# Editing a minibinder against a tetratricopeptide repeat protein

The target is a tetratricopeptide repeat protein from *Thiohalophilus*, or possibly one domain of it.

Target sequence: MKSPGYYRQAGVLLFGVLLMACSATPDRTQSESDVEPESEAIAQVRPGAETSRPVLALLEQANNASRRGDLAVAESRLERALRIEPRNAVLWSYLAKLRLHQGQLDQAAGLAAKSNSLDRSQNYQLQADNWRIIAHARYHAGDSEGAKNAQQRATTLLQKQ

Starting binder: NKKEKIEELKKKIIDIYNEEAKSKGKPSLEEAKKRVEELDEILSELLEILDDDPDEEEEKEIQKASISAGNLILSNEKKIDKLEKMIKEQ

Structure prediction before any mutation:
């Protein structure tokens, strides 16, 4: 018996565990205005239905490299994917998360904003994920009010689902 | 002009495809790596045209060419991986 549902169930459980582990990360400088977004090792937003086969393969390679900690390979695969589909908003969000893990917060925020500007399908989960990246960058830049505003936008977007 | 450059890049992609057909899909490791490098350069050139405000027809042709190049990259990288495993086992 071959079952796609069995494979998808296993994948969902893995992502759920990773999210909980990432949410254990610490250090808030705490006020309600200083909400720090959670950092994620692997992007959780699915590529859109129009994503081409070679880009899907490159995303899988990038995710695998990222899980191994090989951020240089992950970046190389995402950059190639962006050369194939430069207007695919999800790819820019994945690259933003990679920049976040590399500690390049200003670049991460810029790429997340680029992803939002390209999103024509009103993918609210993608937009919320991007606003969390922007909030994280603003928080560490000392813009606590901007970080709070970005986090509130992310929360509002998730309520529209 | 953009249309001429797009057709030139499409021809390069077709030439790589035809070279693969002649070799029956069995390139040397160096040939497969060179093809991937060439295809990455073609993708970068297509992106440059896309960033220079193409019309709707040009954009559609760029998109098709980019996906075709991406499929060839995928195929050649699978061959590279297979060939590298064979060498490692020696």
């Amino acid at each position: 018996m071959k079952s796609p549902g069995y494979y998808r169930q296993a994948g969902v459980l893995l992502f759920g565990v990773l999210l909980m582990a990432c949410s254990a990360t610490p250090d808030r400088t705490q006020s309600e205005s200083d909400v720090e977004p959670e950092s994620e090792a692997i992007a959780q937003v699915r590529p859109g239905a129009e994503t081409s086969r070679p880009v899907l393969a490159l995303l899988e390679q990038a995710n695998n490299a990222s899980r191994r900690g090989d951020l240089a390979v992950a970046e190389s695969r995402l950059e190639r994917a962006l050369r194939i589909e430069p207007r695919n908003a999800v790819l820019w969000s994945y690259l933003a998360k990679l920049r976040l893990h590399q500690g390049q917060l200003d670049q991460a925020a810029g790429l997340a904003a680029k992803s939002n500007s390209l999103d024509r399908s009103q993918n609210y989960q993608l937009q919320a994920d991007n606003w969390r990246i922007i909030a994280h960058a603003r928080y560490h830049a000392g813009d606590s009010e901007g970080a709070k505003n970005a986090q509130q936008r992310a929360t509002t977007l998730l309520q529209k689902q | 002009n953009k249309k001429e450059k797009i057709e030139e890049l499409k021809k390069k992609i077709i030439d790589i495809y035809n070279e693969e057909a002649k070799s029956k899909g069995k390139p040397s490791l160096e040939e497969a790596k060179k093809r991937v490098e060439e295809l990455d350069e073609i993708l970068s050139e297509l992106l440059e045209i896309l960033d220079d405000d193409p019309d709707e027809e040009e954009e559609k042709e760029i998109q098709k060419a980019s996906i075709s190049a991406g499929n060839l990259i995928l195929s050649n990288e699978k061959k590279i991986d297979k060939l590298e495993k064979m060498i490692k086992e020696q």

All structures and binding outcomes here are computed predictions, not laboratory measurements.

## Step 1

Problem: The starting binder is the template. Its Leu74, in helix 3, rests against target Ala57. What does Leu74 to Met do?

Solution: The modelled interaction stays about the same, and the template stands. Met74 also meets Ala57, so one greasy side chain apparently substitutes for another.

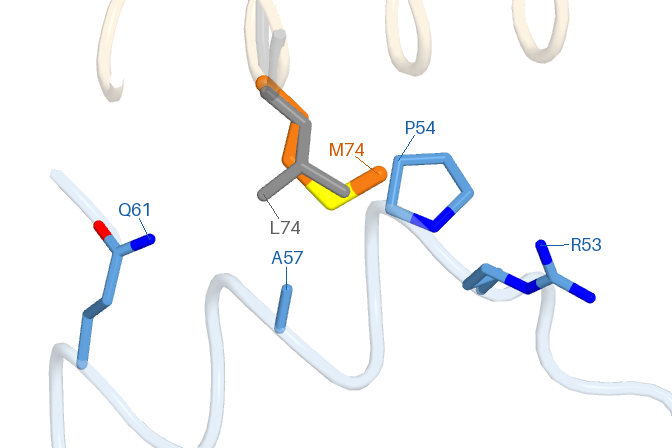
Leu74 to Met near target Pro54 and Ala57, with the old side chain gray, the new one orange and target residues blue. Here and below, any dashes link polar atoms that lie close in one sampled model; a bond that most other predictions lack is treated as absent in the text.

## Step 2

Problem: Binder Leu47, in helix 2, touches target Pro86, while Ile67, in helix 3, touches target Ser52 and Pro54. What follows from Leu47 to Ile with Ile67 to Phe?

Solution: The pair is expected to reduce affinity sharply and is dropped. No reliable bound arrangement emerges. Altered branching at 47 or extra bulk at 67 could spoil the fit.

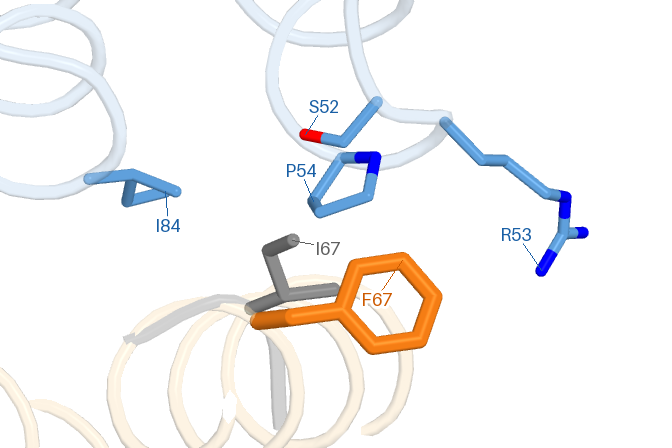
Ile67 to Phe, overlaid on the template's pose beside target Ser52 and Pro54.

## Step 3

Problem: Binder Asp40, in helix 2, forms salt bridges with target Arg80 and Arg83. How does Asp40 to Asn fare alongside Leu47 to Ile, at the Pro86 contact?

Solution: The modelled interaction gets much weaker, so neither edit stays. Asn40 has only a hydrogen bond to Arg83, and Ile47 meets Arg83 instead of Pro86. Binder Ile73 and Leu74 also lose target Arg80 and Ala57, respectively. Lost charge or shifted packing may be responsible.

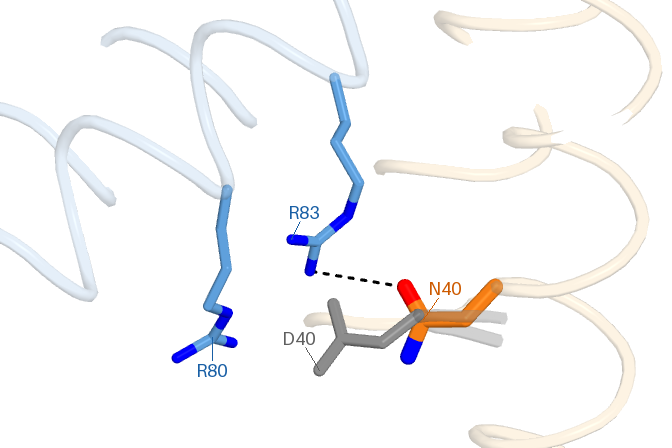
Asp40 to Asn beside target Arg80 and Arg83.

## Step 4

Problem: In binder helix 3, Glu59 pairs with target Arg87 and Glu77 with target Arg80. What happens with Glu59 to Asp and Glu77 to Asn?

Solution: Predicted affinity falls steeply, and both are discarded. The binder's placement becomes uncertain. Both side chains shorten and Asn carries no charge, which plausibly undermines the salt bridges.

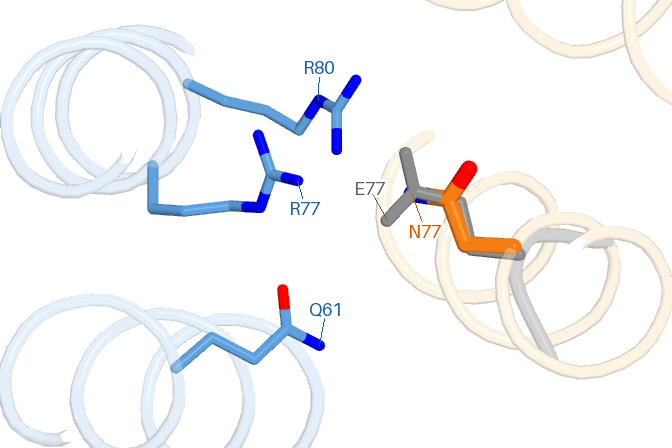
Glu77 to Asn, overlaid on the template's pose near target Arg77 and Arg80.

## Step 5

Problem: Binder Gly70, in helix 3, just grazes target Pro54 and Ile84. What comes of Gly70 to Leu plus Glu77 to Leu, at the Arg80 salt bridge?

Solution: A far weaker modelled interaction leaves the template unchanged. The complex cannot be placed with confidence. Leu77 cannot form a salt bridge, and Leu70 may crowd the space between the proteins.

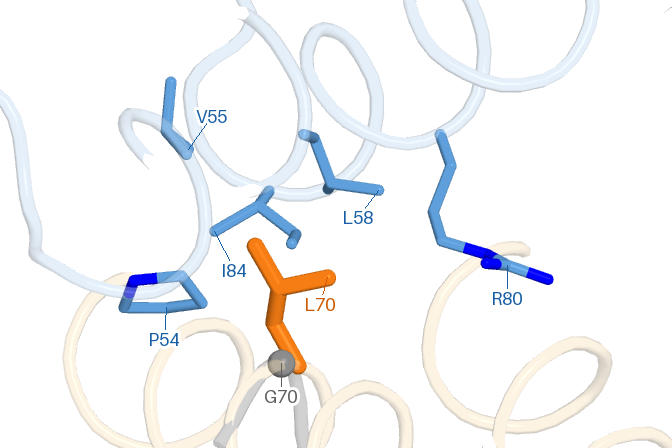
Gly70 to Leu, overlaid on the template's pose near target Pro54 and Ile84.

## Step 6

Problem: Binder Leu74 lies against target Ala57. How does the more polar edit Leu74 to His compare?

Solution: Expected affinity hardly moves, and Leu74 stays. His74 keeps the Ala57 contact, suggesting that this site is undemanding about shape and polarity.

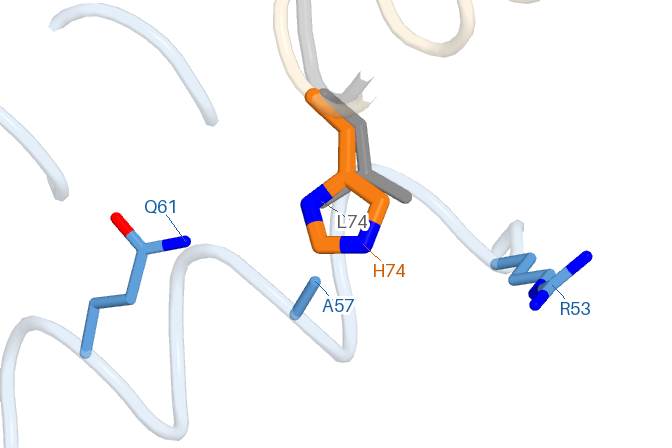
Leu74 to His near target Arg53, Ala57 and Gln61.

## Step 7

Problem: In binder helix 2, Asp40 bridges target Arg80 and Arg83, and Leu43 nestles against target Arg83 and Ile84. What do Asp40 to Gln and Leu43 to Gln do together?

Solution: They are expected to reduce affinity greatly and are set aside. No dependable binding geometry appears. One edit removes a charge and the other puts a polar group by hydrophobic Ile84, so either could be costly.

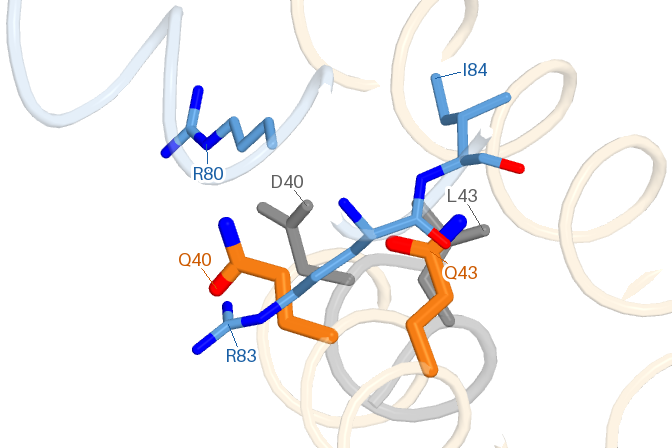
Asp40 to Gln and Leu43 to Gln, with target Arg80, Arg83 and Ile84.

## Step 8

Problem: Binder Leu47 contacts target Pro86, and Gly70 brushes target Pro54 and Ile84. What is predicted for Leu47 to Met with Gly70 to Tyr?

Solution: The modelled interaction gets far weaker, and the pair is rejected. The docking is again unresolved. A tyrosine ring may not fit where glycine sat, though Met47 could also contribute.

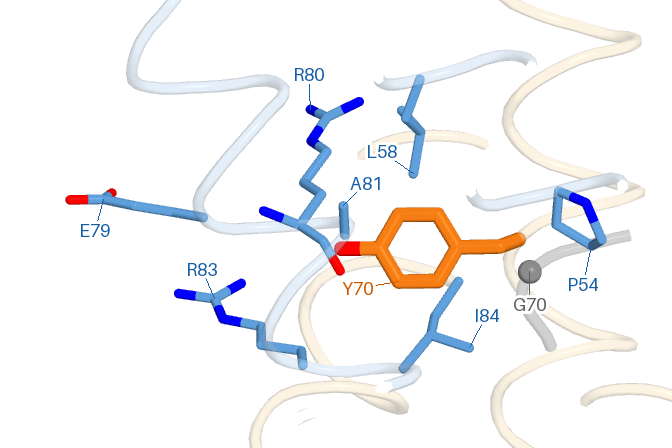
Gly70 to Tyr, overlaid on the template's pose among target Pro54, Arg80 and Ile84.

## Step 9

Problem: Binder Ser66, in helix 3, sits against target Ile84. What is the effect of Ser66 to Ala?

Solution: The modelled interaction gets stronger, and this design becomes the template. Ala66 keeps the same partner. Removing the hydroxyl probably suits the nonpolar Ile84, and alanine also favors helices more than serine does.

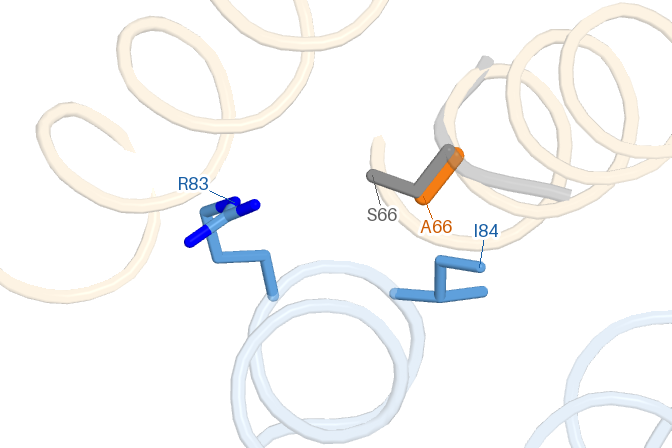
Ser66 to Ala beside target Arg83 and Ile84.

## Step 10

Problem: In binder helix 2, Ser44 skims target Arg83, while Leu50 leans on target Pro86 and Arg87. Where do Ser44 to Ala and Leu50 to Asn lead?

Solution: Predicted affinity is essentially level, so neither is adopted. Ala44 still only skims Arg83. Asn50 trades the packing for a hydrogen bond to Arg87, perhaps an even exchange.

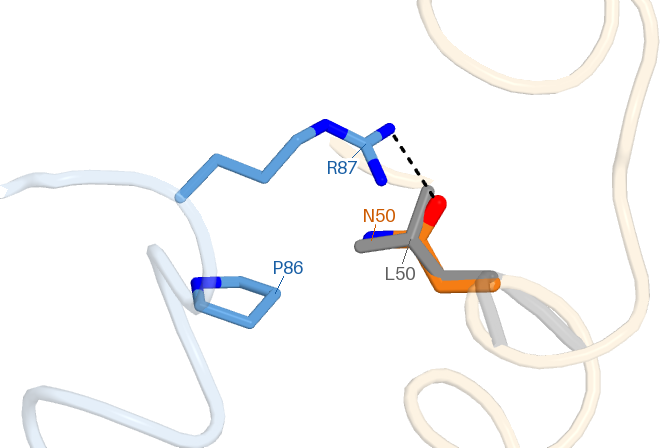
Leu50 to Asn near target Pro86 and Arg87, with the template overlaid on the variant's pose.

## Step 11

Problem: Binder Ser44 makes only glancing contact with target Arg83. What does Ser44 to Phe bring?

Solution: This edit is expected to reduce affinity and is not kept. Phe44 finds no consistent partner on the target. Its ring may disturb the docking, but the contacts leave the cause unclear.

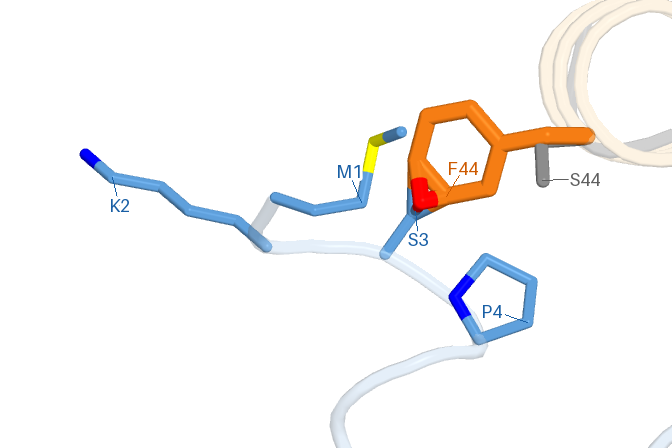
Ser44 to Phe with target Met1 through Pro4, the template overlaid on the variant's pose.

## Step 12

Problem: Binder Glu77 forms a salt bridge with target Arg80. How does Glu77 to Asn fare alone?

Solution: The modelled interaction gets much weaker, and Glu77 stays. No trustworthy bound structure results. This single edit suggests that glutamate's charge, reach or both are needed, and it could alone account for the loss in step 4.

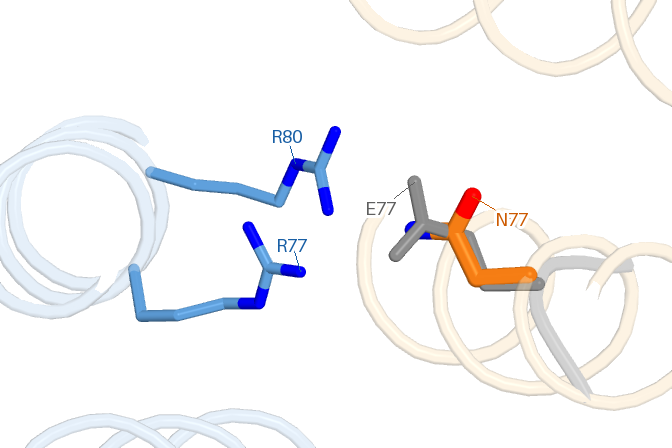
Glu77 to Asn, overlaid on the template's pose beside target Arg77 and Arg80.

## Step 13

Problem: Binder Leu47 touches target Pro86, and Leu50 touches target Pro86 and Arg87. What results from Leu47 to Lys with Leu50 to Phe?

Solution: Together they are expected to enhance affinity, and both join Ala66 in the new template. Lys47 lies against Arg83 as well as Pro86, probably using its long hydrocarbon stem. Phe50 retains Pro86 and Arg87, and aromatic rings often stack well on proline and arginine. Neither edit can be credited separately.

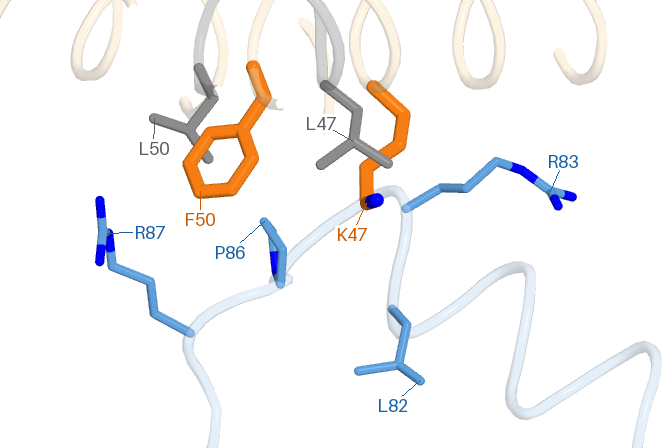
Leu47 to Lys and Leu50 to Phe beside target Arg83, Pro86 and Arg87.

## Step 14

Problem: Binder Leu74 now touches target Pro54 as well as Ala57. What does Leu74 to Val change?

Solution: The modelled interaction is about as strong as before, and the template holds. The smaller Val74 reaches both partners, further evidence of a tolerant site.

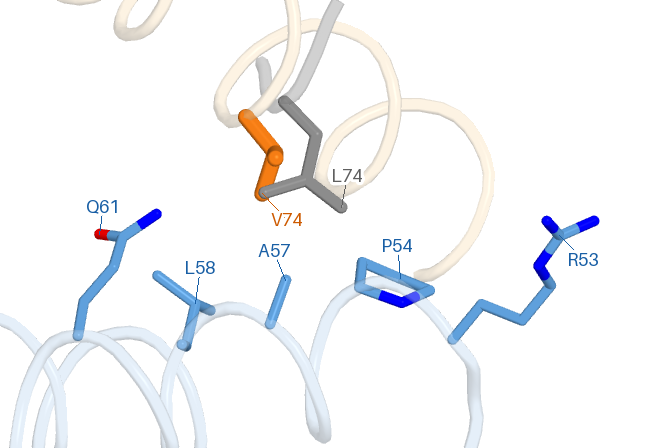
Leu74 to Val near target Pro54 and Ala57.

## Step 15

Problem: Binder Ser44 lies just within reach of target Arg83. How does Ser44 to Asp affect predicted binding?

Solution: Expected affinity is little changed, so Ser44 remains. Asp44 does form a salt bridge with Arg83. That arginine already pairs with binder Asp40 in the template, so a second acid may add little.

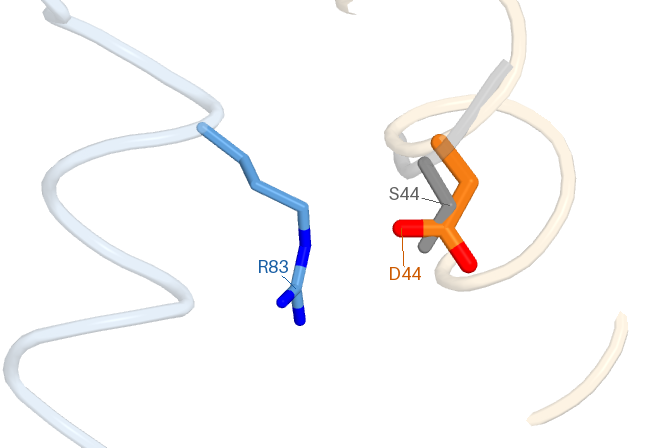
Ser44 to Asp beside target Arg83.

## Step 16

Problem: Binder Ser44 grazes target Arg83, and Ala66 rests on target Ile84. What happens with Ser44 to Glu and Ala66 to Pro?

Solution: Modelled affinity drops heavily, and neither edit is retained. The binder has no well-defined position on the target. Proline probably distorts helix 3, although the role of Glu44 is not isolated.

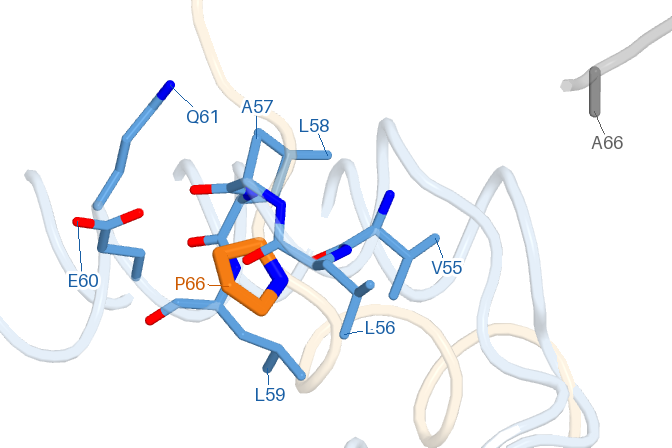
Ala66 to Pro, overlaid on the template's pose with target Val55 through Gln61.

## The final design

The best design is the template from step 13, carrying Leu47 to Lys, Leu50 to Phe and Ser66 to Ala. Its interface is confidently predicted, and its modelled interaction is far stronger than the starting binder's.

Final sequence: NKKEKIEELKKKIIDIYNEEAKSKGKPSLEEAKKRVEELDEILSELKEIFDDDPDEEEEKEIQKAAISAGNLILSNEKKIDKLEKMIKEQ

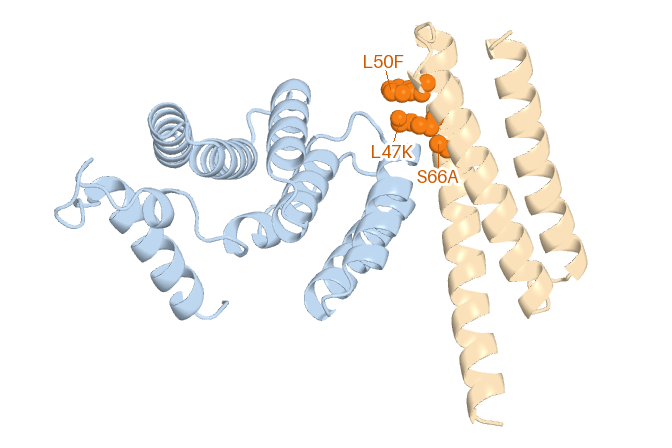
The final complex, with the target pale blue, the binder pale orange and side chains differing from the start as orange spheres.

## What this target wants

The predictions favor acids facing the target's arginines: binder Asp40 at Arg80 and Arg83, Glu59 at Arg87, and Glu77 at Arg80. The case for Glu77 is clearest, since the other two were changed only in paired edits.

They also favor close nonpolar packing. Binder Leu43 and a small Ala66 cover target Ile84, while a long Lys47 and an aromatic Phe50 flank target Pro86. Binder Ile67 and Asn71 meet target Pro54, and Ile73 lies along target Arg80. Position 74 accepts Leu, Met, His or Val, and an extra salt bridge from 44 brings no clear predicted gain.

The predictions argue against neutralizing the interface acids or placing Phe at 44. With less certainty, because each came with another edit, they discourage bulk at 70, Phe at 67, Gln at 43, Ile at 47 and Pro at 66.